# Fitting a minibinder to a bacterial DUF302 protein

Our starting design is a 76-residue minibinder that lays a four-stranded sheet against the helices and loops of a bacterial DUF302 domain-containing protein.

Target: MLKSFPALTRSARLLALLSLPLAAGVPLSASADSGAAAASAPEASASMQVPAKGIESVTSRDDVANVQARLEAALTAKGLTLFSVIDHEAGAEKVGMELPATHTVIFGNPKVGTLLMQCNGAAALDLPQKMLIRAVEGGSVIEWNDPQYMANRHDLGDCKLPLDKIAGLLKGLAAEAAGQ

Starting design: SKNYTMEELGIEEIEIMQLNERIYFVEIIARGETYYALVDVKDGKIEVELFGYNPLDKELAEQIKEFLRNLFRELQ

Backbone model:
Amino acid sequence: MLKSFPALTRSARLLALLSLPLAAGVPLSASADSGAAAASAPEASASMQVPAKGIESVTSRDDVANVQARLEAALTAKGLTLFSVIDHEAGAEKVGMELPATHTVIFGNPKVGTLLMQCNGAAALDLPQKMLIRAVEGGSVIEWNDPQYMANRHDLGDCKLPLDKIAGLLKGLAAEAAGQ
Amino acid sequence: SKNYTMEELGIEEIEIMQLNERIYFVEIIARGETYYALVDVKDGKIEVELFGYNPLDKELAEQIKEFLRNLFRELQ
Repeated sequence: MLKSFPALTRSARLLALLSLPLAAGVPLSASADSGAAAASAPEASASMQVPAKGIESVTSRDDVANVQARLEAALTAKGLTLFSVIDHEAGAEKVGMELPATHTVIFGNPKVGTLLMQCNGAAALDLPQKMLIRAVEGGSVIEWNDPQYMANRHDLGDCKLPLDKIAGLLKGLAAEAAGQ
Repeated sequence: SKNYTMEELGIEEIEIMQLNERIYFVEIIARGETYYALVDVKDGKIEVELFGYNPLDKELAEQIKEFLRNLFRELQ
């Protein structure tokens, strides 16, 4: 697995860390040597649009059950595997608590997932792909992880992966499930 | 054994991305539908897996798989 990080600045490299050895018994001043002004970060000059939290969403006027049924039908029609559905509302009810309808639909393609994990095994933390369908006022919302955000999280940039095509596929599935 | 053409299959666009030494990801727009394929080229063999297609047109899907097998055979 190859990882690629931007190098620290020259100053950071110098941080050969000046660990100060403390002489015995000196109560020390922890007065932070706060001479470093927090420079406000320059505006990110990157024009690439990645959602701030890596969550994509679409809304639907339909309830969670209807949206889920359409999503499952779309998964079958497109040759994707449905692995599991987690009913969080039922889970809350079992412990005497209330939650609006909230379902996690877990799905994917094993060969595609394996290619991502071969790039970096830690990507398995966020796989298989999944869509959250939850009740909101006026219907429901469908939420899913942006593949590009996940790839950045797991340093997948050194591998050639069809991330924009995966993102388009997920967006199309969500739109179809939503009734759009 | 079948030499389908892009015109015969209604293929409007094809985009090929080589993922590693053996695996290719292919996007095909055919007759208004999007197909994705993984093509695995190993030891002179070409294996094609399609997904993202409408199963009602299973014949076109099989023809696209054969078209891709021939295409990648020629690329070797």

The binder's Glu15 and Glu27 form salt bridges with target Lys165, while its Phe25 and Tyr36 pack against that lysine. Binder Met17 and Leu19 cover target Pro162, binder Glu49 hydrogen-bonds to target Asn109, and binder Gly52 pairs its backbone with target Lys78. All structures and outcomes here come from computation, not experiment. We compare each design with the template, the best design so far, and every substitution is in the binder.

## 1. Positions 38, 49 and 55

What's the verdict on leucine 38 to glutamine, glutamate 49 to serine and proline 55 to alanine? Unfavorable: weaker predicted binding. Gln38 gains a hydrogen bond to the backbone of target Val112, but Ser49 loses the bond to target Asn109, and Ala55 only grazes target Ala77. New contacts in the shifted pose apparently cannot compensate.

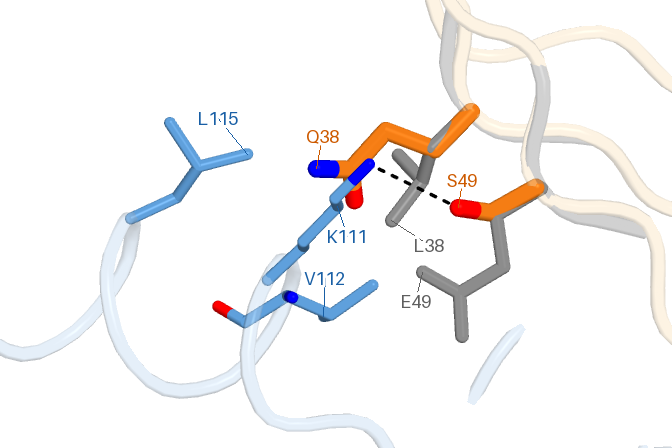
Gln38 and Ser49 near target Lys111, Val112 and Leu115, with old side chains gray, new ones orange and target residues blue. Only one of the repeated predictions is pictured each time, with dashes for its possible hydrogen bonds; the discussion ignores those that don't recur across predictions.

## 2. Positions 38 and 49

Are leucine 38 to methionine and glutamate 49 to valine likely to harm binding? Yes, harm is predicted. The binder has no reliable placement, though valine's side chain clearly cannot replace the hydrogen bond to target Asn109.

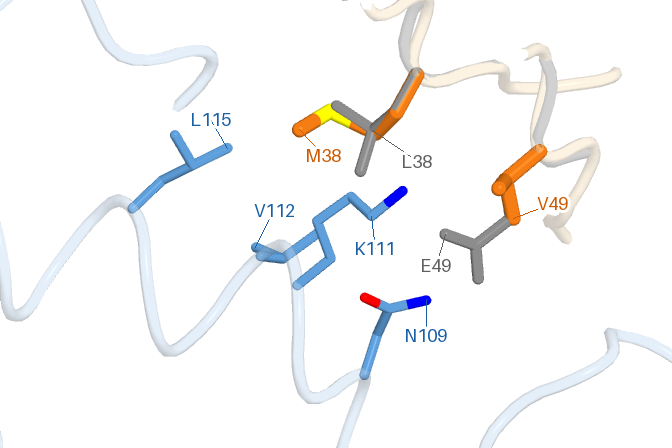
Met38 and Val49 near target Asn109, Lys111 and Val112.

## 3. Positions 15, 49 and 51

Do glutamate 15 to aspartate, glutamate 49 to serine and phenylalanine 51 to leucine gain or lose affinity? They lose predicted affinity. The pose is uncertain, but shorter side chains may struggle to reach target Lys165 and Asn109.

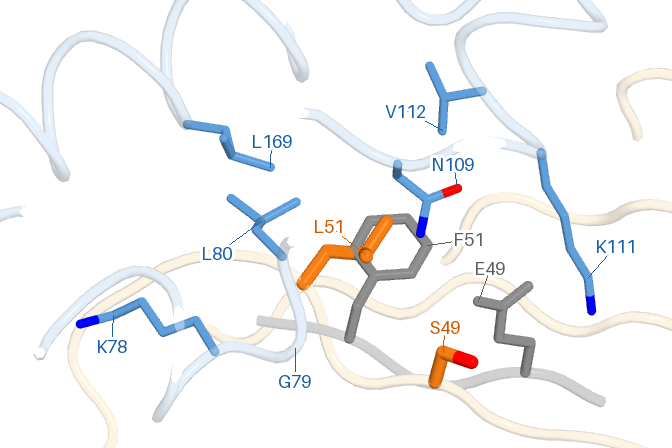
Leu51 and Ser49 near target Leu80, Asn109 and Val112.

## 4. Positions 19 and 38

How would you rate leucine 19 to glutamine with leucine 38 to glutamine? They hurt predicted binding badly, and no convincing pose emerges. The leucines rest against target Pro162 and Lys111, whose hydrocarbon surfaces probably suit polar amides poorly.

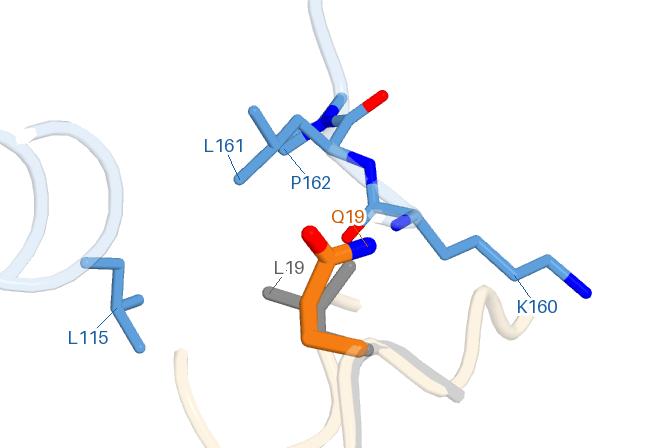
Gln19 near target Leu115, Lys160 and Pro162.

## 5. Positions 19 and 38

What do leucine 19 to valine and leucine 38 to phenylalanine do to the interaction? Nothing notable; the modelled interaction holds. As the pose shifts, residue 19 trades target Pro162 for Leu115, and Phe38 spreads across target Lys111, Val112 and Leu115. These hydrophobic replacements seem tolerated, but the template stays.

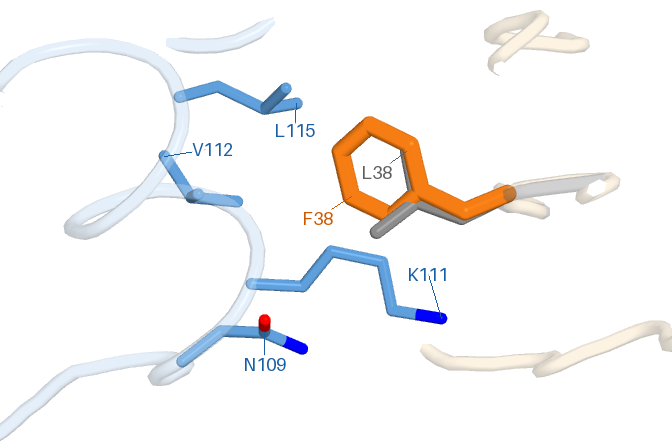
Phe38 near target Lys111, Val112 and Leu115.

## 6. Positions 18, 51 and 55

What's the verdict on glutamine 18 to glutamate, phenylalanine 51 to glutamate and proline 55 to valine? Unfavorable: weaker computed binding, with no dependable pose. Phe51 brushes target Gly79 and Val112 in the template, and a charge there may be costly to shield from water.

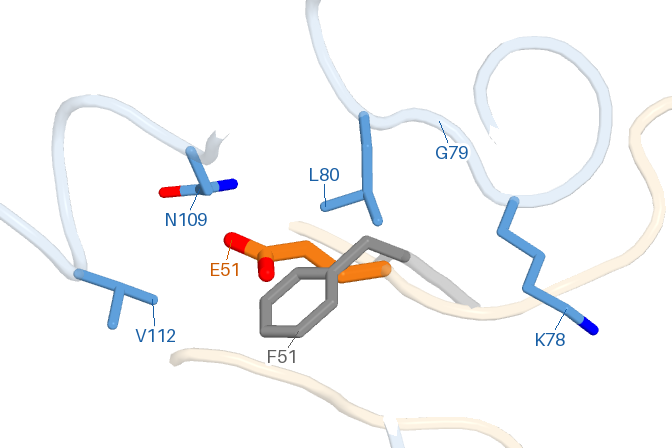
Glu51 near target Gly79, Leu80 and Val112.

## 7. Positions 20 and 51

Are asparagine 20 to aspartate and phenylalanine 51 to tyrosine likely to be harmful? Yes, binding is expected to weaken. Both original residues touch the target only lightly and the new pose is unresolved, so contacts don't explain the loss.

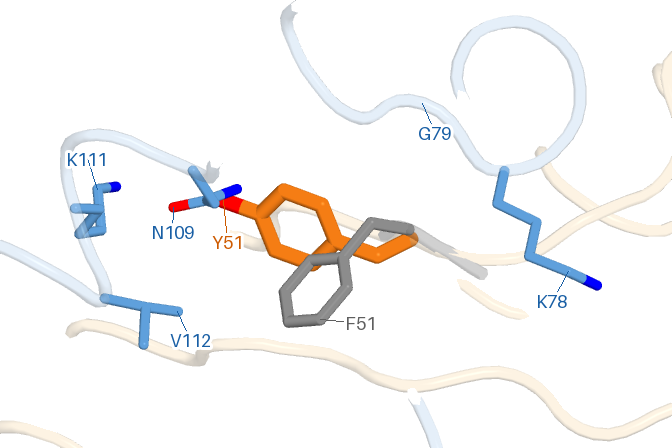
Tyr51 near target Gly79, Asn109 and Val112.

## 8. Positions 36 and 47

Can you tell me whether tyrosine 36 to phenylalanine with glutamate 47 to aspartate gains or loses affinity? It gains predicted affinity and becomes the template. Phe36 keeps the packing against target Lys165 and Leu169, while Asp47 forms a salt bridge with target Lys111 that Glu47 lacks. Either the bridge or the removed hydroxyl could be responsible.

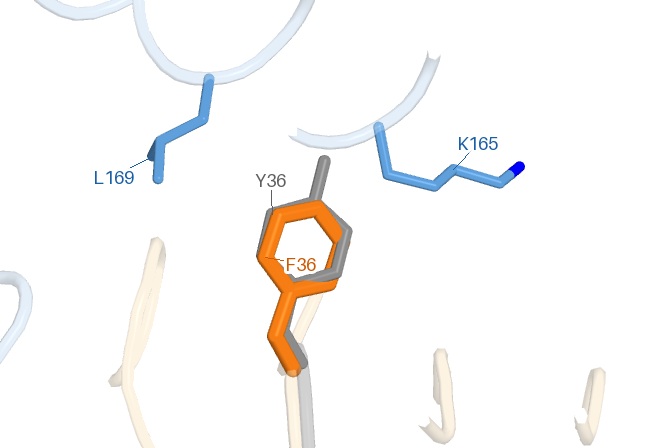
Phe36 near target Lys165 and Leu169.

## 9. Positions 27 and 49

Do glutamate 27 to asparagine and glutamate 49 to arginine help, hurt or neither? They hurt modelled binding severely. No pose is trustworthy, but Asn27 lacks the charge to pair with target Lys165, and Arg49 may be repelled by target Lys111.

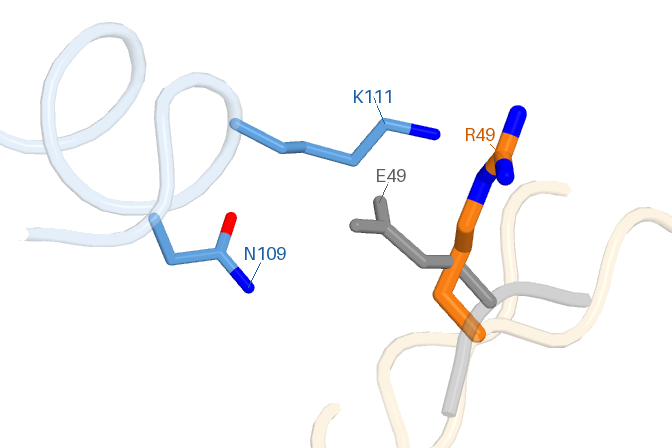
Arg49 near target Asn109 and Lys111.

## 10. Positions 55 and 56

What happens with proline 55 to methionine and leucine 56 to arginine? The predicted interaction holds, and the template stays. In a shifted pose, Met55 turns a glancing contact with target Ala77 into packing and a backbone hydrogen bond. Arg56 finds no steady partner, and binder Tyr53 loses its packing against target Leu169, perhaps cancelling the gain.

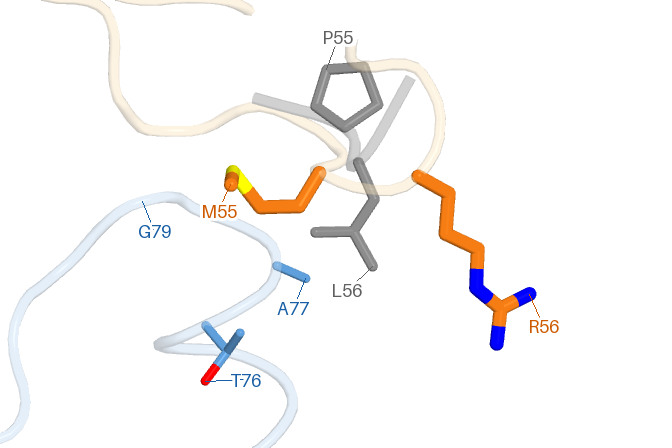
Met55 and Arg56 near target Thr76, Ala77 and Gly79.

## 11. Positions 36, 49 and 53

What's the verdict on phenylalanine 36 to tyrosine, glutamate 49 to glutamine and tyrosine 53 to phenylalanine? Unfavorable: weaker predicted binding. Gln49 still bonds to target Asn109, but the binder moves, both rings leave target Leu169, and Tyr53's hydrogen bond to that residue's backbone disappears. Uncovering this leucine plausibly explains the loss.

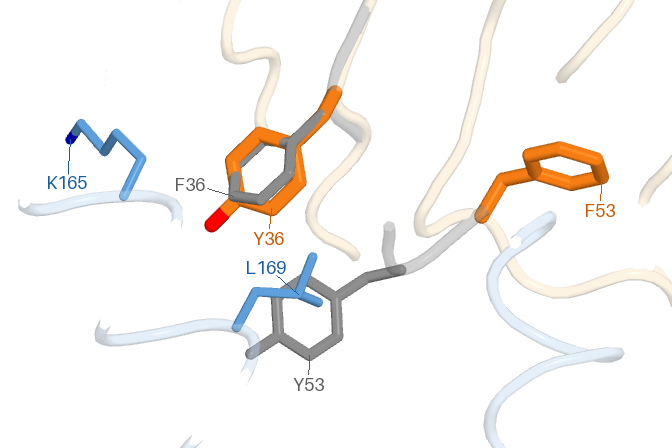
Phe53 and Tyr36 with target Lys165 and Leu169.

## 12. Positions 51 and 56

Are phenylalanine 51 to glycine and leucine 56 to tyrosine likely to do harm? Yes, computed binding weakens, despite new packing elsewhere as the pose shifts. Gly51 gives up light contacts with target Leu80, Asn109 and Val112, possibly leaving a gap, and Tyr56 makes no lasting contact.

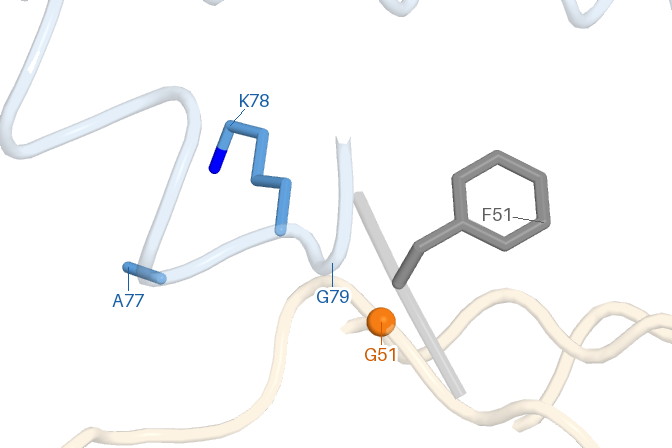
Gly51 near target Ala77, Lys78 and Gly79.

## 13. Positions 19, 20 and 49

Does affinity rise or fall with leucine 19 to glutamine, asparagine 20 to valine and glutamate 49 to threonine? Predicted affinity falls sharply. The binder cannot be placed reliably, perhaps because its packing against target Pro162 and its bond to target Asn109 suffer together.

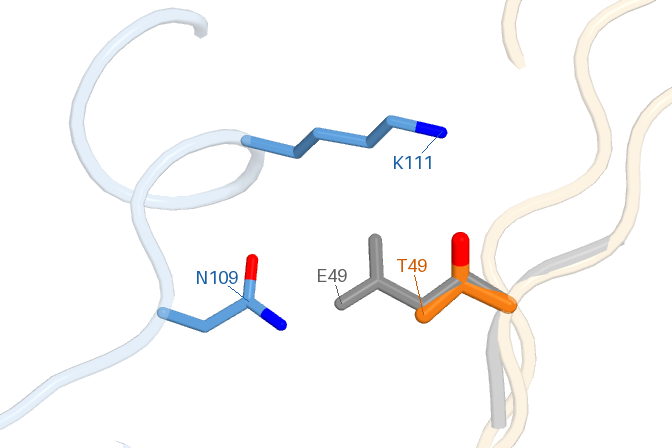
Thr49 near target Asn109 and Lys111.

## 14. Positions 47 and 53

How would you rate aspartate 47 to leucine with tyrosine 53 to leucine? Neutral in the prediction, so the template stays. The salt bridge to target Lys111 goes, but Leu53 keeps the packing against target Leu169 and bonds through its backbone to target Lys78. Binder Leu38 also reaches target Val112, which may help compensate.

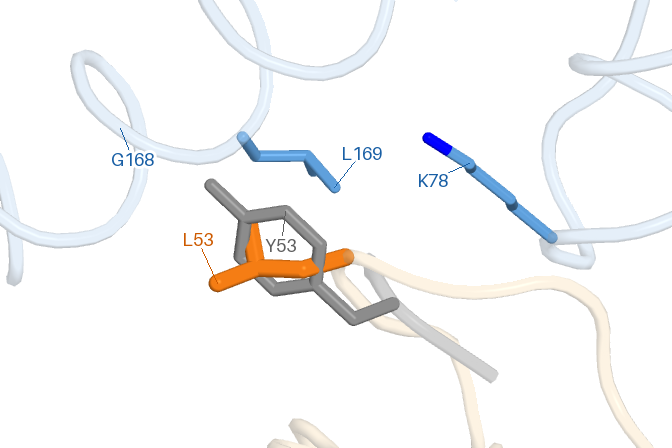
Leu53 near target Lys78, Gly168 and Leu169.

## 15. Positions 6, 14 and 49

What do methionine 6 to glutamate, isoleucine 14 to methionine and glutamate 49 to asparagine do? They tighten the modelled interaction, and all three enter the template. Asn49 keeps the bond to target Asn109 and adds packing against target Lys111, while a shift brings binder Leu38 onto target Val112 and Leu115. Residues 6 and 14 lack steady contacts here, though we cannot rule out their contribution.

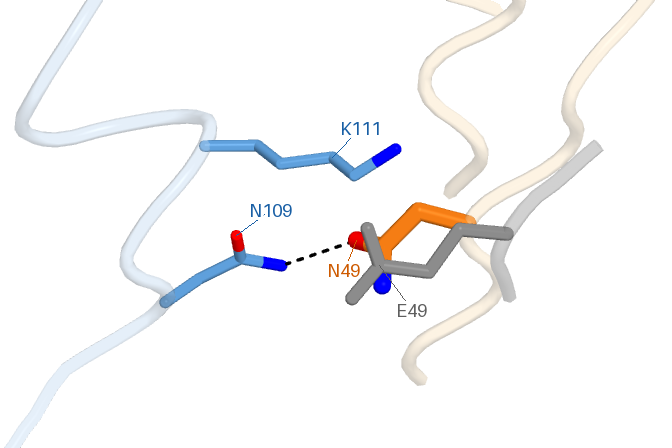
Asn49 near target Asn109 and Lys111.

## 16. Positions 53 and 54

What's the verdict on tyrosine 53 to glycine with asparagine 54 to glycine? Favorable: stronger predicted binding, and both carry forward. Gly53 keeps a backbone hydrogen bond to target Lys78 but loses the ring's packing against target Gly168 and Leu169, while Gly54 only skims the target. Contacts don't explain the gain; glycine may let the loop relax.

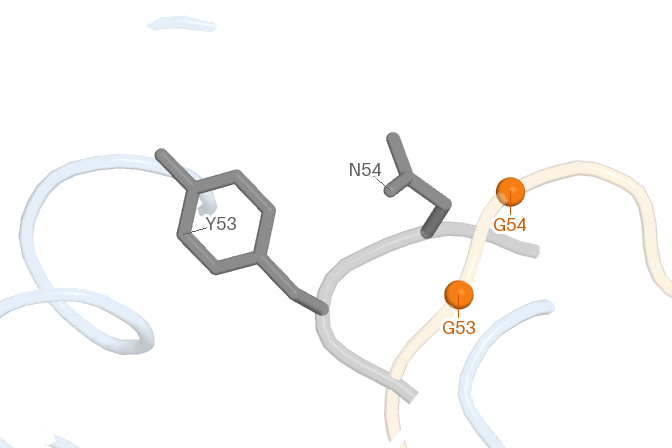
Gly53 and Gly54, with no target residue close enough to draw.

## 17. Positions 56 and 66

Are leucine 56 to aspartate and glutamate 66 to aspartate likely to harm binding? No, they are predicted to be neutral, and the template stays. Binder Ile16 picks up target Phe5, but neither substituted position engages the target much, before or after.

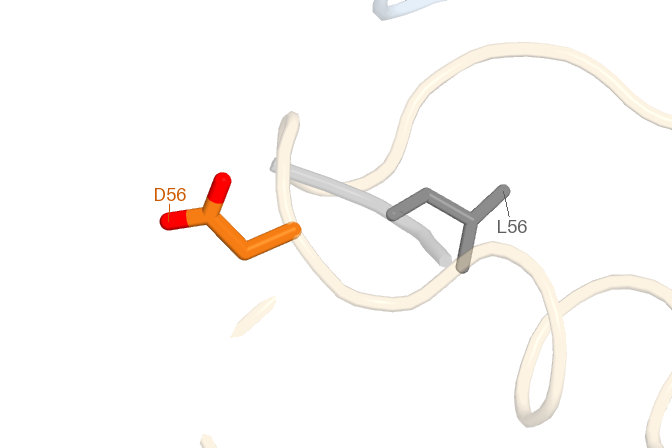
Asp56, with no target residue close enough to draw.

## What this target wants

Design 16 is the best overall, with far better predicted binding than the start. It combines the substitutions of designs 8, 15 and 16.

Final design: SKNYTEEELGIEEMEIMQLNERIYFVEIIARGETYFALVDVKDGKIDVNLFGGGPLDKELAEQIKEFLRNLFRELQ

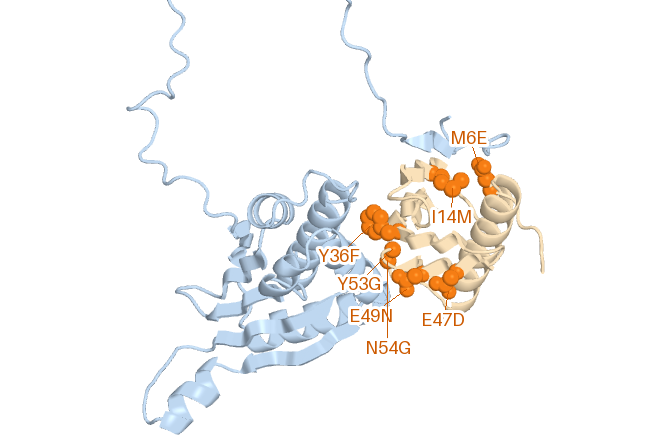
The final complex, with the target pale blue, the binder pale orange and side chains that differ from the start as orange spheres.

Its confidently modelled interface also pairs the backbones of binder Met14 and Ile16 with the target strand at Arg13 and Leu15, and bonds binder Glu6 to target Thr9 and Arg10. Glu6 and Met14 show no such contacts in design 15, so their role remains uncertain.

The predictions favor surrounding target Lys165 with acids at binder positions 15 and 27 and aromatic rings at 25 and 36, matching its charged tip and hydrocarbon stem. They favor hydrophobic side chains at binder positions 19 and 38, facing target Pro162 and the helix bearing Val112, and phenylalanine at 51. At binder position 49, they favor a hydrogen-bond partner for target Asn109, asparagine in the best design. Binder Asp47 suits target Lys111 but appears dispensable, and a glycine-rich loop can hold target Lys78 through its backbone.

The predictions disfavor designs with glutamine at binder position 19 or 38, a replacement for Phe51, no acid at 27, or serine, threonine, valine or arginine at 49. Because every design changes several residues at once, each of these preferences is an inference.